# Fitting a helical minibinder to a DUF1905 domain-containing protein

How do you cover a greasy surface without stranding the charges around it? That is the problem at this site on a DUF1905 domain-containing protein from Chitinophaga, where hydrophobic side chains on helices and loops sit among acids and lysines. Our binder is a 90-residue helical miniprotein. All structures and binding outcomes here are computed predictions, with no assay behind them.

Target sequence: MQTPLCNKKYQLQKFPGKGGWTYAHIPEASNGKRKISVFTKVSGTIDDYAITNATLMSMGERRYFIPVNAAIRKQIGKEAGDWVKIVLHIQEAGAPVAADEFTTCLKDEPAAWEHYKTFSKTEQQAWIRWVNEPAEEKTRVERIADAVTKIAKGKKFS

Starting binder: DEEERKLMILWVLVILAIIYYEELFKERGDNNFTKEEIKYLAGLYFLNQVNQFFPPDELKKYFKKLSSSKLSEKFKKHFGYFSKFVLENQ

Predicted structure:
Amino acid sequence: MQTPLCNKKYQLQKFPGKGGWTYAHIPEASNGKRKISVFTKVSGTIDDYAITNATLMSMGERRYFIPVNAAIRKQIGKEAGDWVKIVLHIQEAGAPVAADEFTTCLKDEPAAWEHYKTFSKTEQQAWIRWVNEPAEEKTRVERIADAVTKIAKGKKFS
Amino acid sequence: DEEERKLMILWVLVILAIIYYEELFKERGDNNFTKEEIKYLAGLYFLNQVNQFFPPDELKKYFKKLSSSKLSEKFKKHFGYFSKFVLENQ
Repeated sequence: MQTPLCNKKYQLQKFPGKGGWTYAHIPEASNGKRKISVFTKVSGTIDDYAITNATLMSMGERRYFIPVNAAIRKQIGKEAGDWVKIVLHIQEAGAPVAADEFTTCLKDEPAAWEHYKTFSKTEQQAWIRWVNEPAEEKTRVERIADAVTKIAKGKKFS
Repeated sequence: DEEERKLMILWVLVILAIIYYEELFKERGDNNFTKEEIKYLAGLYFLNQVNQFFPPDELKKYFKKLSSSKLSEKFKKHFGYFSKFVLENQ
């Protein structure tokens, strides 16, 4: 069992827009100890309510939030302003790090995609592993850009 | 070469913002998001990412260079919104 991303009480807040959605701010997602992005999926509990495959949302400035929708609020008997216990784990189980992000970039650059499709599975996995290795999102973006550029020229991983 | 590298970074950032927008759009009914809120969140994400790579005085140059390159239709549609969002929030 992994160490949880968070295991604390959080105050439910309401977004001031017309939708009025309810969320909890998760500061632990921003402390730099874990690979976090808006594409990270989490699972865990909000009070007694189990959640799976949930998206951590960002409002900019590397602040991450988890929505607490109406179905959840009705079941746990809580609303904005109330405190809830939130335990989250990052979903890392077995998913290839062939993140939709990297593949989507390759597909939008035809020269890169045509070469990449011809690479062996081992070669493709080497690129995927490399672009997803850094803990910092900024560095992962730099690696994706570098990978797409090199692959568009037909270069293999080195 | 540094300019080509930065142009590719900007290109990647636009695609990541598009993916984020699409994820929020899929979940909007369950979370009571309006379309305007989803666009705003994706715009903020893009702005935050762009600010990590580009000084404000260089941004218009890179936006212009990117807009004149060969781009997919989906990219062009969203790039217009994201670039405008950034310039209006500088």

Each variant is built on, and compared with, the running best, initially the starting binder. Changes are always to the binder.

## 1. Glu37Gln + Leu44Gln

According to the structural model, Glu37Gln + Leu44Gln leaves binding essentially unaffected. In helix 2, Gln37 keeps the hydrogen bond to the target's Gly19 backbone but lets go of its Phe15, which binder Tyr40 picks up. Gln44 lies against target Met59 as leucine does, so that contact apparently tolerates an amide. Neither change is kept.

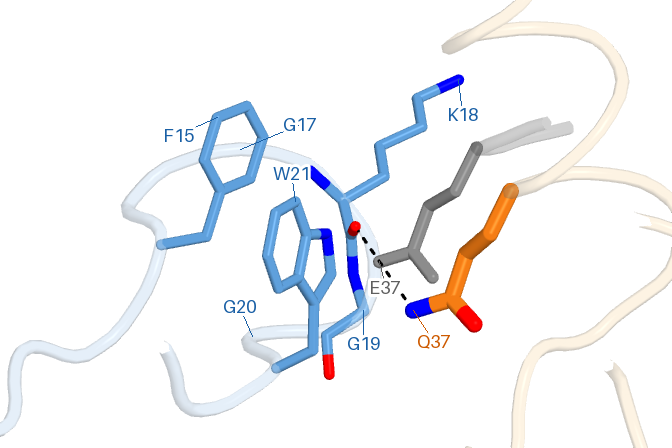
Glu37Gln near target Phe15, Gly19 and Trp21, with the old side chain gray, the new one orange and target residues blue. Only one of the repeated predictions is pictured each time, with dashes for its possible hydrogen bonds; some don't hold up in repeat predictions, and the text doesn't count them.

## 2. Asn31Ile + Leu41Ile

Asn31Ile + Leu41Ile: no real change in predicted binding. In helix 2, Ile41 trades target Met59 for Trp21 and Met57. At the end of helix 1, Ile31 only grazes target Pro67, where asparagine rests snugly. A gain and a loss may cancel, or both changes may be neutral. The starting binder stays.

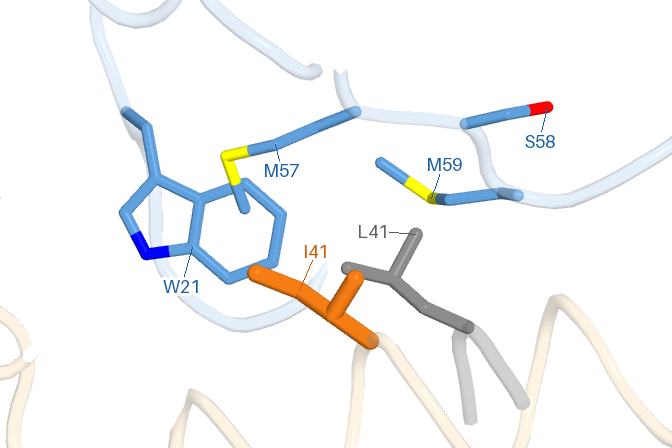
Leu41Ile beside target Trp21, Met57, Ser58 and Met59.

## 3. Ile15Arg + Asn32Gly

Here is the call for Ile15Arg + Asn32Gly: predicted binding is flat. Arg15 in helix 1 retains isoleucine's contacts with target Cys105 and Asp108 and adds a salt bridge to the latter, while loop position 32 remains peripheral. The binder shifts, however, its Trp11 leaving target Val148 and its Leu16 leaving target Phe39. Lost packing may offset the new charge pair, and the changes are dropped.

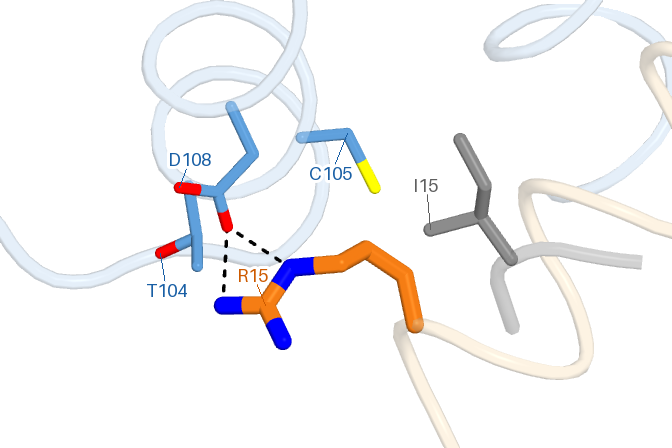
Ile15Arg with target Thr104, Cys105 and Asp108.

## 4. Asp30Glu + Phe75Tyr

Here Asp30Glu + Phe75Tyr keeps modelled binding steady. Either acid at position 30 merely brushes target Asn69. In helix 4, Tyr75 turns a glancing contact with target Asp108 into a hydrogen bond, which perhaps only repays the cost of displacing water. The running best is unchanged.

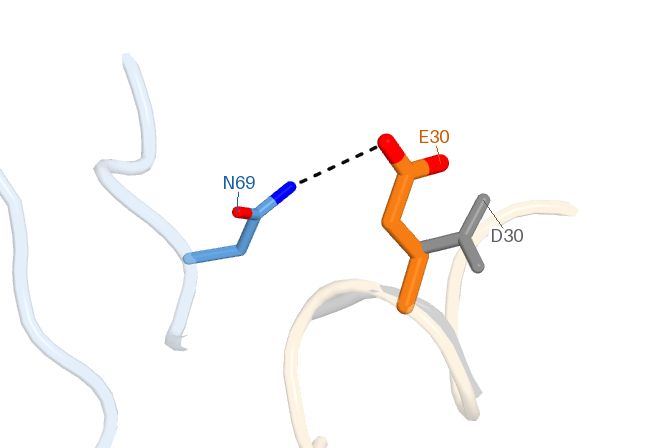
Asp30Glu next to target Asn69.

## 5. Trp11Lys + Glu37Asp

The Trp11Lys + Glu37Asp variant's affinity is estimated to be close to that of the running best. In helix 1, Trp11 spans target Cys105, Asp108, Glu109 and Val148, whereas Lys11 forms salt bridges with the acids. The shorter Asp37 loses the hydrogen bond to target Gly19. Charge pairing plausibly stands in for ring packing, but the variant is not adopted.

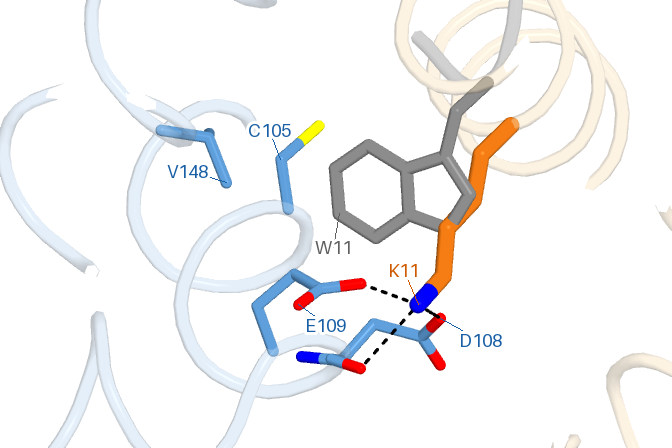
Trp11Lys among target Cys105, Asp108, Glu109 and Val148.

## 6. Leu44Phe + Gln52His

What Leu44Phe + Gln52His does, basically, is leave predicted binding as it was. Phe44 meets target Met59 just as leucine does, its ring finding no further partner. Farther along helix 2, His52 only skims target Gly60 and Lys138, without Gln52's backbone hydrogen bond to that lysine. We stay with the starting binder.

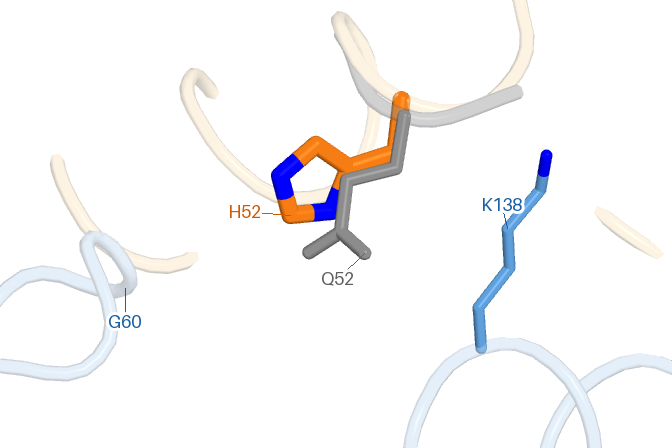
Gln52His near target Gly60 and Lys138.

## 7. Glu37Met + Gln52Asn

According to the structural model, Glu37Met + Gln52Asn decreases binding. Met37 settles against target Trp21, giving up the target's Phe15 and Gly19. Asn52 preserves the backbone hydrogen bond to target Lys138, while binder Leu16 loses target Phe39. Similar losses are tolerated in earlier variants, so the contacts offer no clear cause. The pair is discarded.

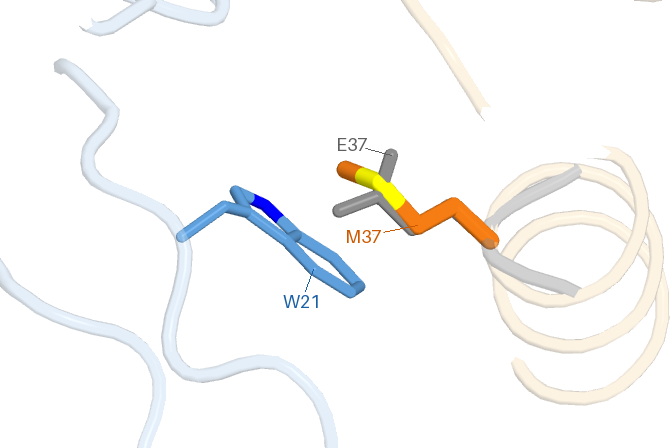
Glu37Met beside target Trp21, with the old binder laid onto the new pose.

## 8. Leu41Ile + Asp57Lys

Leu41Ile + Asp57Lys: a better binder, by prediction. Ile41 again moves from target Met59 to Trp21 and Met57. Binder Tyr45 covers Met59, binder Phe33 reaches target Pro67, and binder Glu27 pairs with target Lys41, although binder Glu37 loses its hydrogen bond. Position 57 in binder helix 3 has no lasting target contact with either charge.

Isoleucine's branching may suit this hydrophobic patch, but it also appears in variant 2 without a gain. Either Asn31Ile masks a benefit there or the charge reversal helps indirectly here. Both changes enter the running best.

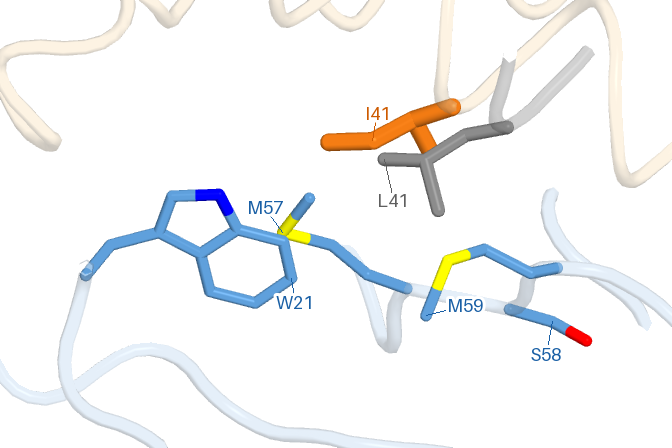
Leu41Ile with target Trp21, Met57, Ser58 and Met59.

## 9. Glu37Asp + Phe53Trp

The call for Glu37Asp + Phe53Trp is that predicted binding is down. Asp37 hydrogen-bonds to target Trp21, which Glu37 now only grazes. In helix 2, Trp53 keeps phenylalanine's seat on target Lys138, Val141 and Glu142 and adds a hydrogen bond to that glutamate. These contacts don't explain the decline, though burying polar groups might cost more than the bonds return. Neither change is retained.

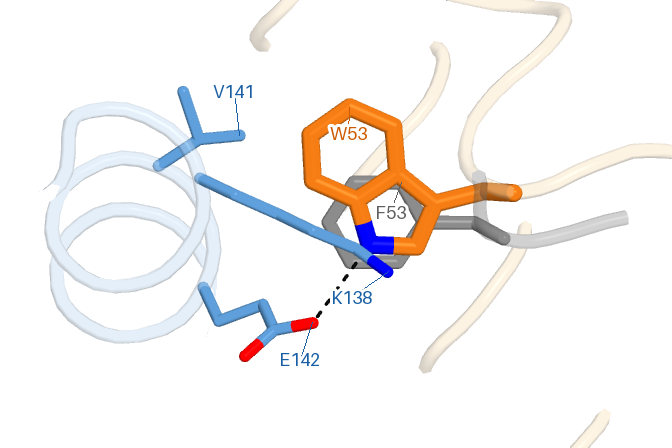
Phe53Trp against target Lys138, Val141 and Glu142.

## 10. Ile15Arg + Gly80Asp

Here Ile15Arg + Gly80Asp lowers computed binding. Arg15 again bridges to target Asp108, but binder Ser72 loses its hydrogen bond to that acid and binder Trp11 leaves target Val148. Position 80 in helix 4 makes no steady contact before or after. Arginine may unsettle its neighbours, though an indirect cost from Asp80 is also possible. The running best stands.

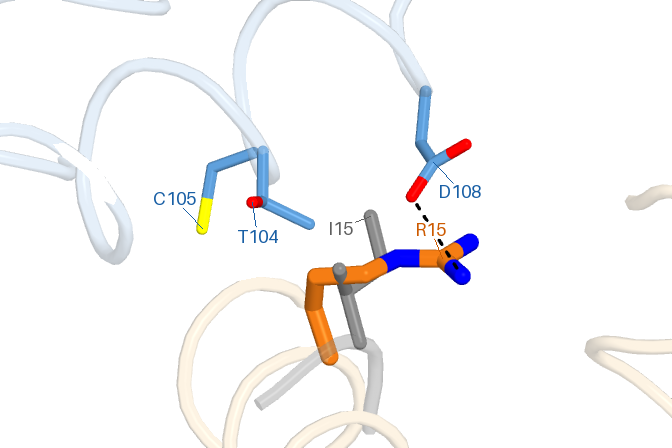
Ile15Arg beside target Thr104, Cys105 and Asp108.

## 11. Glu23Asp + Leu24Val

The Glu23Asp + Leu24Val variant's affinity is estimated to be lower than that of the running best. Both helix 1 side chains get shorter yet keep their partners: Asp23 pairs with target Lys41, and Val24 touches target Met57. Reduced reach could strain these interactions, and both replacements generally favor helices less. The originals stay.

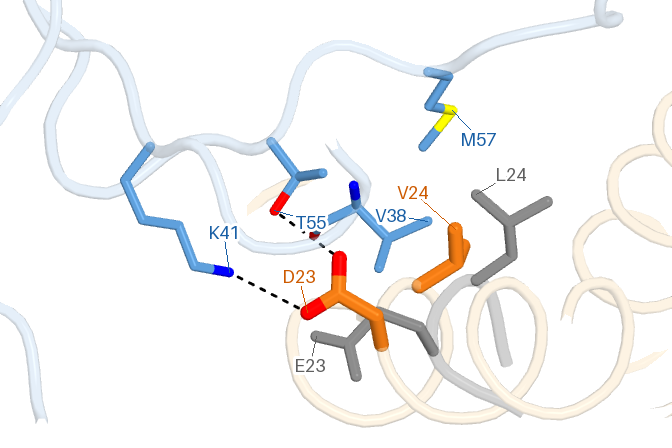
Glu23Asp + Leu24Val with target Val38, Lys41, Thr55 and Met57.

## 12. Glu37Arg + Leu71Met

What Glu37Arg + Leu71Met does is reduce expected binding. Arg37 restores the hydrogen bond to the target's Gly19 backbone, while loop residue Met71 loses leucine's faint contact with target Asp108. That hardly accounts for the result. Placing a positive charge near target Lys18 is one possible cost. This pair is set aside.

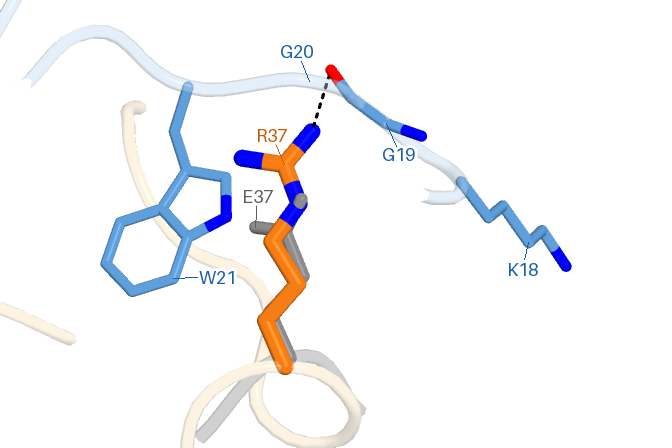
Glu37Arg alongside target Lys18, Gly19, Gly20 and Trp21.

## 13. Ile15Arg + Gln49Ser

According to the structural model, Ile15Arg + Gln49Ser decreases binding. Arg15 gains its salt bridge to target Asp108, and binder Trp11 once more loses target Val148. In helix 2, Ser49 brushes target Gly60 instead of Glu137 and Val141, and binder Leu44 and Tyr45 both come off target Met59. Thinner hydrophobic coverage is a plausible cause, but neither change can be singled out and neither is kept.

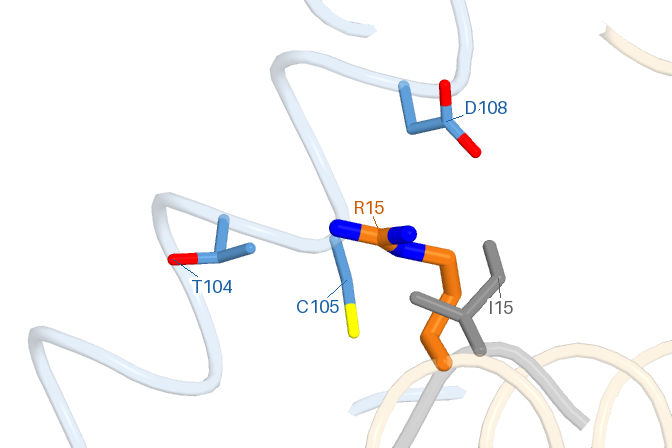
Ile15Arg near target Thr104, Cys105 and Asp108.

## 14. Leu13Ile + Phe33Leu

Leu13Ile + Phe33Leu: a worse binder in the model. In helix 1, Ile13 scarcely reaches target Val141, though binder Val12 picks it up. In the loop, Leu33 holds target Trp21 and Met57 but misses Pro67, which phenylalanine's ring also covers. Both replacements are still hydrophobic, so shape seems to matter. The running best keeps its place.

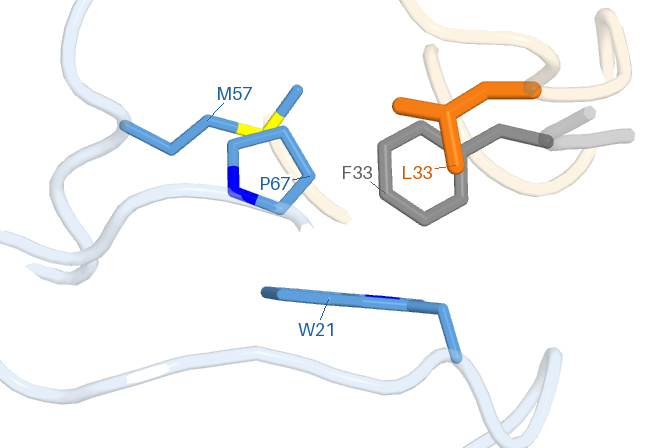
Phe33Leu among target Trp21, Met57 and Pro67.

## 15. Met8Gln + Leu44Gln

Here is the call for Met8Gln + Leu44Gln: predicted binding is up. In helix 1, Met8 leans on target Val148, whereas Gln8 rests on target Ala145 and hydrogen-bonds to Thr149. Gln44 stays against target Met59, now joined by binder Tyr40, and binder Glu27 gains a hydrogen bond to the target's Thr55 backbone.

Glutamine offers roughly methionine's reach with a tip suited to a threonine hydroxyl. Leu44Gln also appears in the neutral variant 1, which hints at a role for Gln8 without isolating it. Both changes are carried forward.

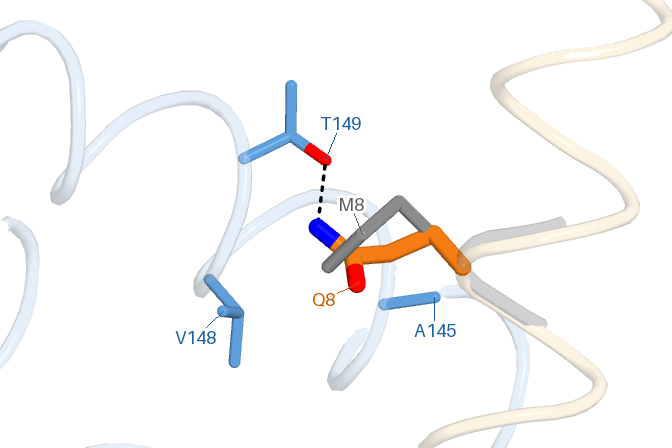
Met8Gln with target Ala145, Val148 and Thr149.

## The resulting design

The overall best is variant 15, carrying Met8Gln + Leu41Ile + Leu44Gln + Asp57Lys. It is predicted to bind better than the starting binder, with a confidently modelled interface.

Final sequence: DEEERKLQILWVLVILAIIYYEELFKERGDNNFTKEEIKYIAGQYFLNQVNQFFPPKELKKYFKKLSSSKLSEKFKKHFGYFSKFVLENQ

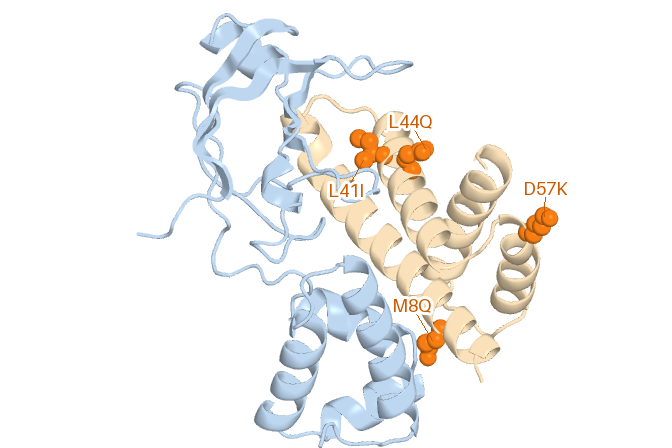
The whole final complex, with the target pale blue, the binder pale orange and side chains that differ from the start as orange spheres.

## What this target wants

Since the changes come in pairs, preferences at single positions are inferences. The predictions favor a hydrophobic face on binder helix 1, with Trp11, Val12, Leu13, Ile15, Leu16 and Ile19 covering the target's helices and its Phe39. Long polar side chains flank that face: Gln8 for target Thr149, and Glu23 and Glu27 for target Lys41.

Over the target's Trp21, Met57 and Met59, they favor nonpolar coverage from binder Leu24, Phe33, Ile41 and Tyr45, while binder Phe53 covers target Val141. Binder position 44 is permissive, reaching Met59 as leucine, phenylalanine or glutamine.

The predictions argue against shortening binder positions 23 and 24 together, or reshaping 13 and 33 together. No variant with arginine at 15, tryptophan at 53 or a replacement for Glu37 comes out ahead, even with an added hydrogen bond or salt bridge. They favor preserving the hydrophobic fit first, then matching polar groups at its edge.